# Reviewing a minibinder against a RiboL-PSP-HEPN domain protein

The site on this RiboL-PSP-HEPN domain-containing protein from Gammaproteobacteria is mostly helical, with aliphatic and aromatic side chains interspersed among polar and charged ones. A 69-residue minibinder has to cover the nonpolar patches while accommodating their polar neighbours. All structures and outcomes here are computed, and every statement about binding is a prediction from a modelled interface score, with nothing measured.

Target sequence: MSLNDSGRKAISALFKDYGENYAFLIERKQISIANDYKSQYSKVMLLSTASYFENRVIQIMLEILNPNSCSITHGFMETKALKRQYHTLFNWDQNNANQFFSLFGSDFKDFMKIKLTTDTDLNNSIRDFMDLGSTRNKLVHGNYATFQLTLTADDIFAKFENATKFVDSLIPLSQEFRDAQ

Starting binder: MTIEEFVARQLERIERAVEAALERGKLNESERQAFRLQGHIMARIKSRSGIDDPRIERLLRRIAELLRR

Each trial applies its replacements to the working design, the best binder up to that point.

## 1. R9K and N28A

This pair ranks worse and is dropped. Binder position 9, in helix 1, has no steady contact as arginine or lysine. Loop residue N28 hydrogen-bonds to target S51 and N55 and packs against E54. Alanine cannot make those bonds, which is the likelier cause of the decline.

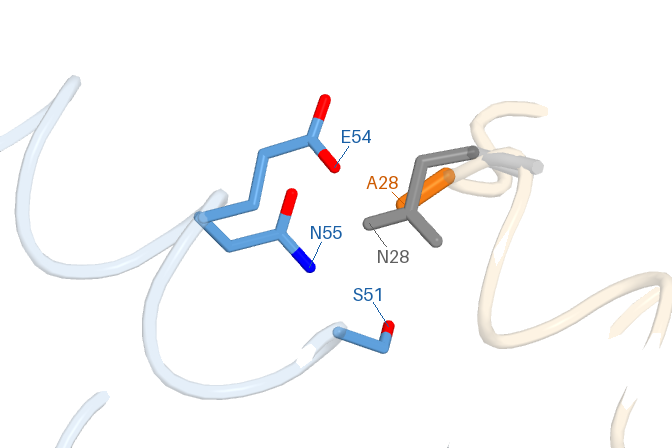
N28A near target S51, E54 and N55, with the old side chain gray, the new one orange and target residues blue. These views use one predicted model apiece and draw its polar contacts as dashes; only those that persist from model to model count as bonds in the text.

## 2. F6I, Q10L, R13Y and H40Y

The predicted effect is strongly negative, and the set is discarded. In helix 1, F6 packs on target N21, F24 and L25, Q10 hydrogen-bonds to N21, and R13 pairs with D17. H40, in helix 2, only grazes target Q40. The variant cannot be placed confidently on the target, so no single replacement can be blamed.

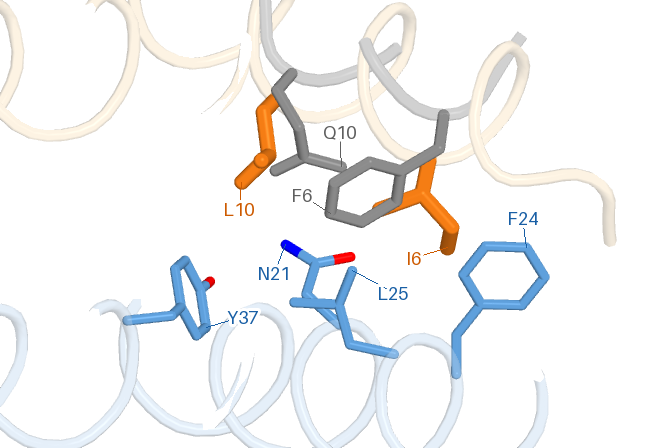
F6I and Q10L with target N21, F24, L25 and Y37.

## 3. H40E

H40E is superior by the score and enters the working design. The histidine's marginal contact with target Q40 gives way to a glutamate with no steady partner, and binder R44 stops packing on target D36. These contacts do not explain the gain.

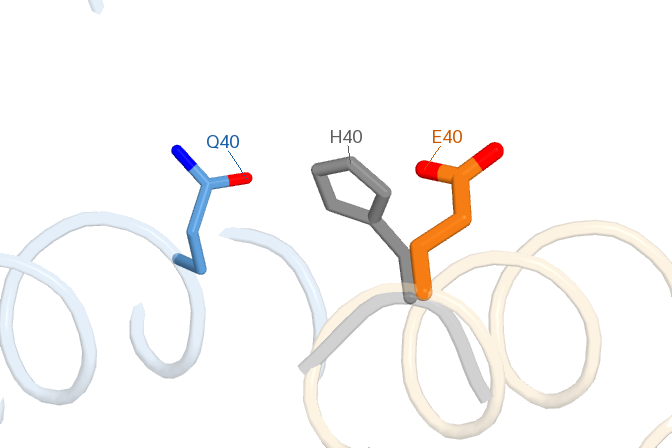
H40E beside target Q40.

## 4. A34L

With A34L the modelled interaction gets weaker, so alanine stays. Leucine at this helix 2 position packs on target V44, L47 and S48, which alanine hardly reaches. Binder S30 gains a hydrogen bond to target E54, but S30, Q38 and I41 each lose packing. The extra bulk may push its neighbours out of place.

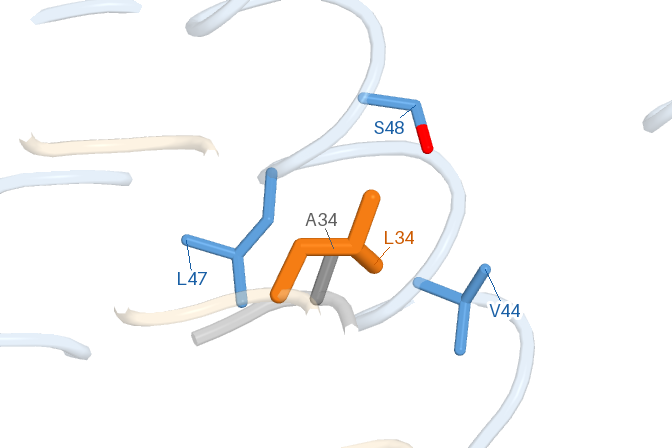
A34L facing target V44, L47 and S48.

## 5. R13M and Q33Y

These replacements leave the ranking about level and are not kept. Methionine trades the salt bridge with target D17 for packing on L14, D17, Y18 and Y41. In helix 2, tyrosine extends position 33's reach from target L47 to V140 and Y144. Binder I3, S30 and I41 lose some packing, perhaps offsetting the new contacts.

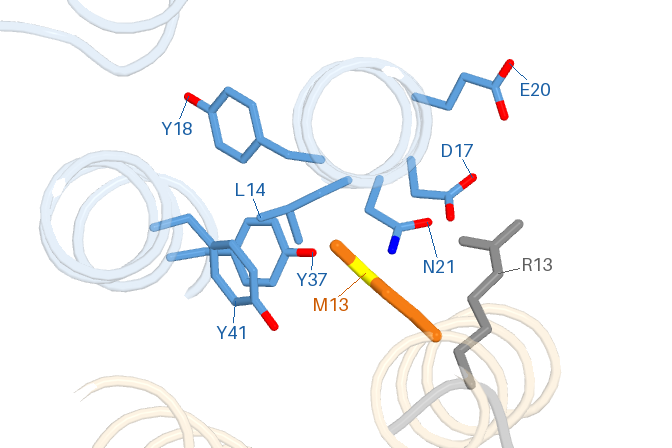
R13M among target L14, D17, Y18, E20, N21, Y37 and Y41.

## 6. I41A

I41A is predicted to be severely damaging and is rejected. The helix 2 isoleucine lies against target Y37, Q40 and Y41, whereas alanine just brushes Q40. Binder R44 also loses its salt bridge to target D36. This aromatic patch appears to need a substantial nonpolar side chain covering it.

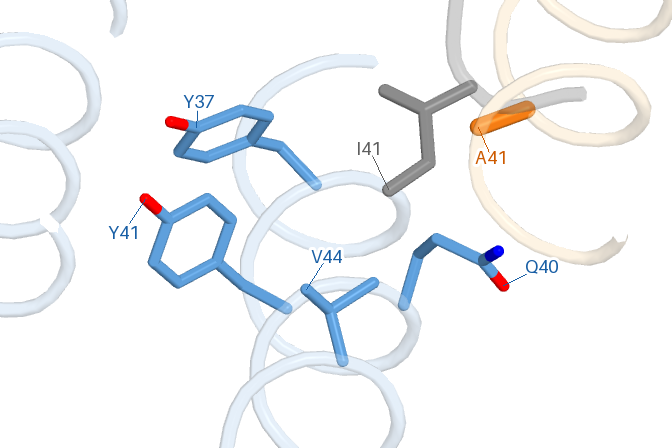
I41A with target Y37, Q40, Y41 and V44.

## 7. Q10S, E29Y, S30D and R44S

Together these are predicted to be tolerated, without displacing the working design. The serines give up the hydrogen bond to target N21 and the salt bridge to D36. At the start of helix 2, Y29 packs on target V140 and hydrogen-bonds to Y144, improving on glutamate's faint contact, while D30 forms a salt bridge with R136. Gains and losses may cancel.

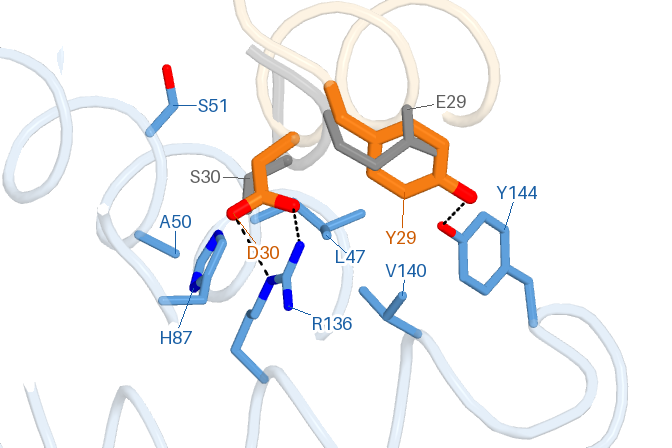
S30D and E29Y near target L47, A50, S51, H87, R136, V140 and Y144.

## 8. Q33R and Q38Y

The pair is inferior by the score and is set aside. Arginine keeps position 33 on target L47 and adds V140. Tyrosine at 38, also in helix 2, leaves target V44 for L14 and Y41 and hydrogen-bonds to N21. Meanwhile binder S30 loses target L47 and A50, suggesting that the larger residues disturb the helix's seating.

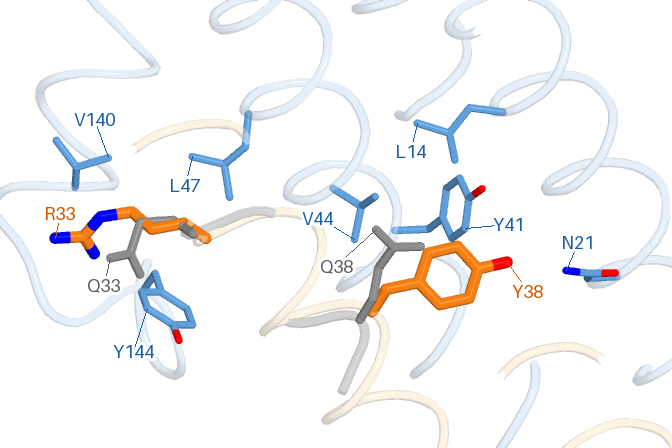
Q38Y and Q33R with target L14, N21, Y41, V44, L47, V140 and Y144.

## 9. S30D

Alone, S30D makes no appreciable difference to the score and is not adopted. Serine's hydrogen bond to target R136 becomes a salt bridge, but the new carboxylate also sits near target E54. That repulsion, along with packing lost by binder Q33 and L37, plausibly cancels the attraction.

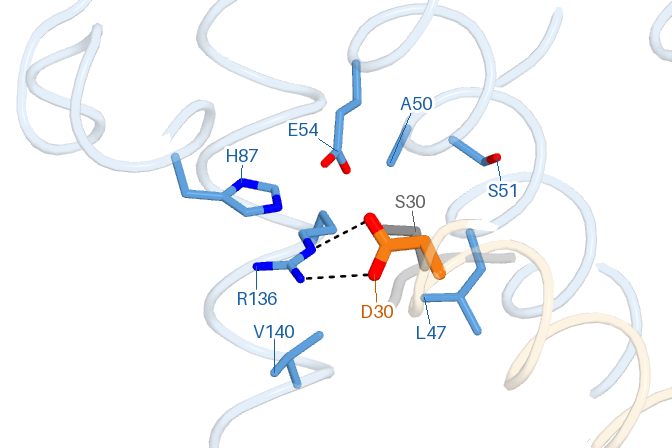
S30D amid target L47, A50, S51, E54, H87, R136 and V140.

## 10. F6K and L37F

The modelled interaction weakens with this pair, which goes no further. Lysine still touches target N21 and F24 but loses L25. In helix 2, phenylalanine keeps target K43 and exchanges V44 for L47 and Y144. Binder N28 also loses its bond to the backbone of target S51. Either poorer nonpolar coverage at 6 or added bulk at 37 could be responsible.

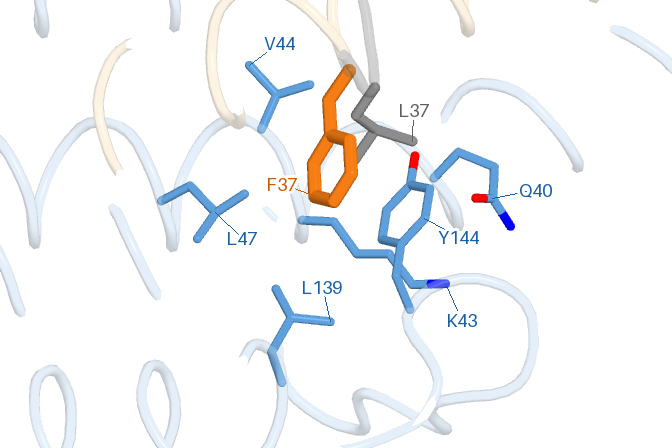
L37F with target Q40, K43, V44, L47, L139 and Y144.

## 11. S30M and E31L

The predicted effect is neutral, and the working design stands. Methionine packs on target A50, S51, E54, H87 and R136 but gives up serine's hydrogen bond. Position 31 only skims target S51 with either side chain. Binder N28 loses its bond to target N55, so the wider packing may come at the expense of polar contacts.

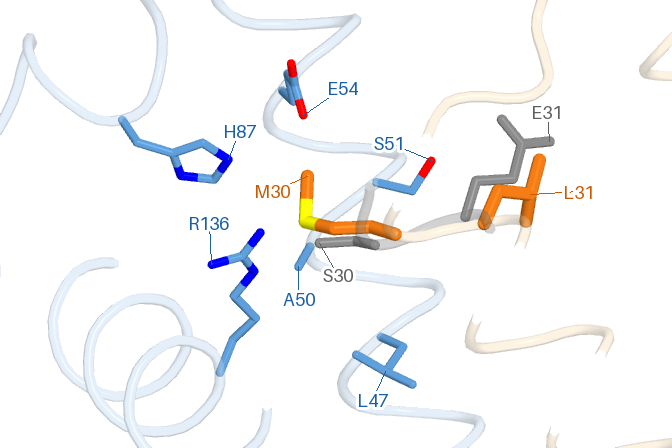
S30M and E31L near target L47, A50, S51, E54, H87 and R136.

## 12. Q10N and S30D

This combination ranks better and is carried forward. The shorter amide at 10 retains the hydrogen bond to target N21, and D30 again pairs with R136 close to E54. Binder M42 and I45 gain packing on target Y37 and I33. Since S30D alone was neutral, the benefit presumably comes from Q10N or from the two together.

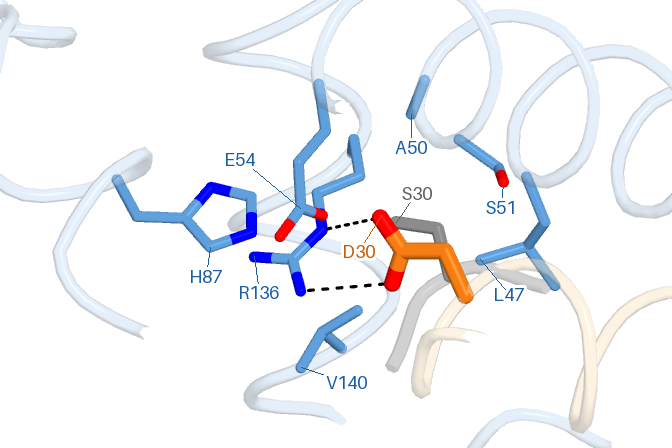
S30D with target L47, A50, S51, E54, H87, R136 and V140.

## 13. E31Y and Q33F

These replacements are predicted to be damaging and are left out. Tyrosine touches target S51 no more than glutamate does. Q33 packs on target Y144 in the current working design, but phenylalanine loses that contact and scarcely meets L47. Binder A34, M42 and I45 lose packing too, so the rings seem to cost more coverage than they supply.

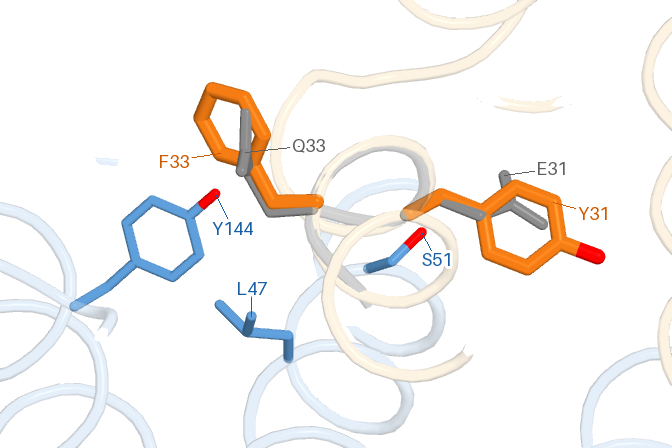
Q33F and E31Y near target L47, S51 and Y144.

## 14. I3M, E31G, L37I and R69Q

The set is predicted to be advantageous and becomes the working design. In helix 1, methionine keeps target F24 and swaps R28 for L25 and Q30. I37 holds target V44 but releases K43, while position 31 stays marginal and position 69 has no steady contact. Binder N28 regains its bond to the backbone of target S51, and R13 adds a salt bridge to target E20. No replacement can be credited individually.

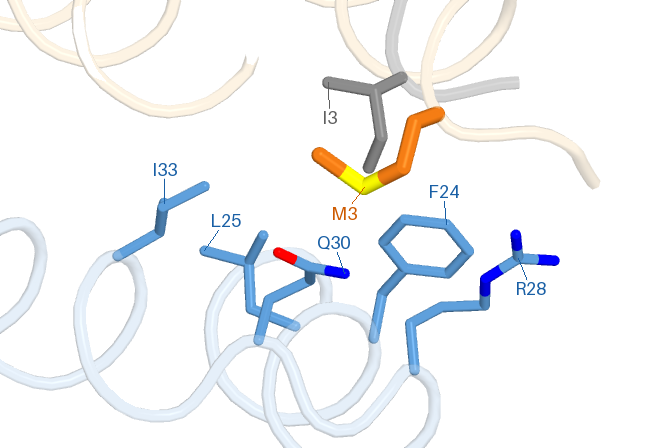
I3M with target F24, L25, R28, Q30 and I33.

## 15. R13E

R13E ranks about the same, and arginine is retained. Salt bridges to target D17 and E20 vanish, leaving a carboxylate near D17. That even a charge reversal is tolerated suggests these pairs contribute little, perhaps because water screens them.

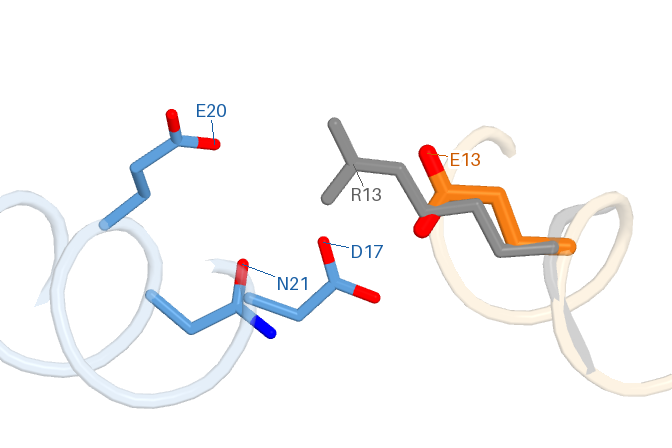
R13E beside target D17, E20 and N21.

## 16. R48Q

The modelled interaction is essentially unchanged by R48Q, which is not taken up. This helix 2 arginine hydrogen-bonds to target S32, packs on I33 and D36, and forms a salt bridge with D36. Glutamine keeps I33 and hydrogen-bonds to D36, apparently an adequate neutral substitute.

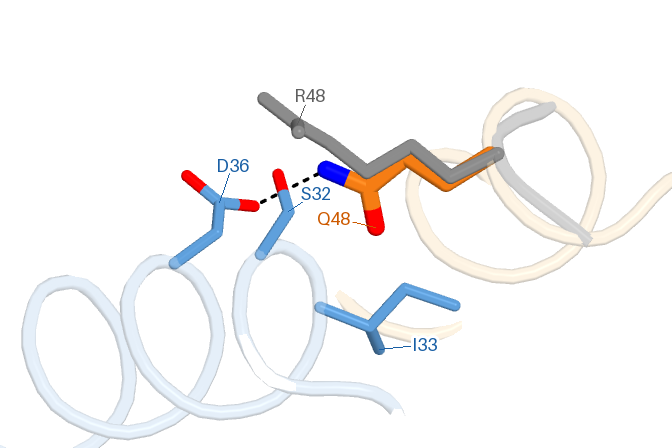
R48Q with target S32, I33 and D36.

## 17. M3R, F6W, R44Q and R48M

This set is inferior by the score and is not retained. Arginine at 3 abandons methionine's packing and brings positive charge near target R28. Tryptophan preserves F6's contacts and adds a hydrogen bond to target N21. Q44 has no steady partner and M48 keeps only target I33, so D36 loses its salt bridges. Repulsion and lost pairing may both contribute.

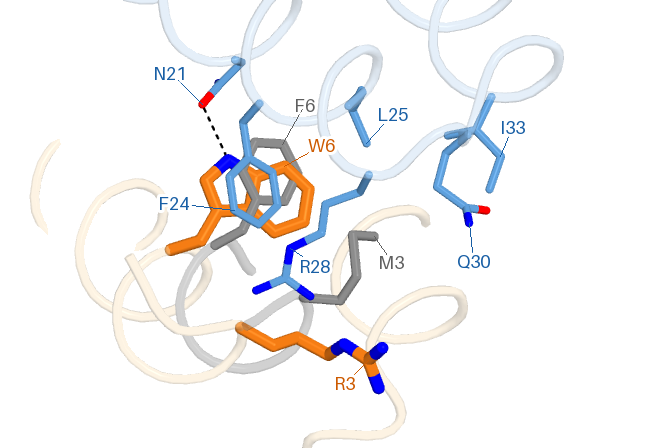
F6W and M3R near target N21, F24, L25, R28, Q30 and I33.

## The resulting design and the target's preferences

The best design is that of trial 14, carrying I3M, Q10N, S30D, E31G, L37I, H40E and R69Q. It ranks far better than the start, with a confidently predicted interface.

Final binder: MTMEEFVARNLERIERAVEAALERGKLNEDGRQAFRIQGEIMARIKSRSGIDDPRIERLLRRIAELLRQ

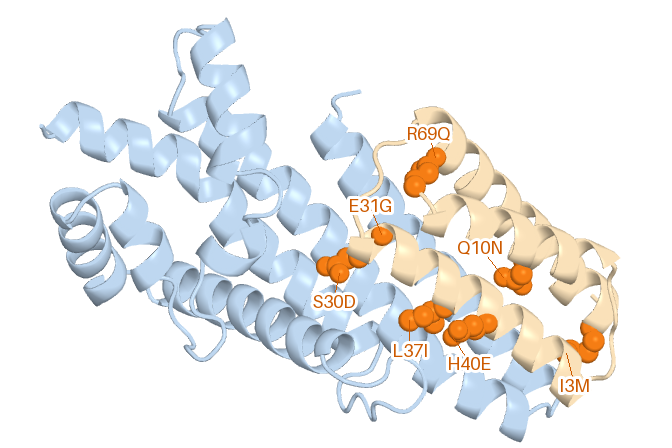
The final complex, with the target pale blue, the binder pale orange and side chains that differ from the start as orange spheres.

The predictions most clearly favor a sizeable nonpolar residue at binder position 41, isoleucine here, over target Y37, Q40 and Y41. They also favor alanine over leucine at 34, facing target L47. Evidence from combined replacements is less direct, but supports M3 and F6 on target F24 and L25, N10 at target N21, N28 hydrogen-bonding to target S51 and N55, and an aliphatic residue at 37 against target V44.

Charge is more negotiable in these models. Binder position 13 tolerates reversal, 48 accepts glutamine, and 30 accepts serine or aspartate beside target R136. Glutamate is favored over histidine at 40 for reasons the contacts leave open.

The predictions argue against shrinking position 41 to alanine or crowding 34. More tentatively, they disfavor aromatic rings at 37 and 38, positive charge near target R28, and leaving target D36 without a polar partner.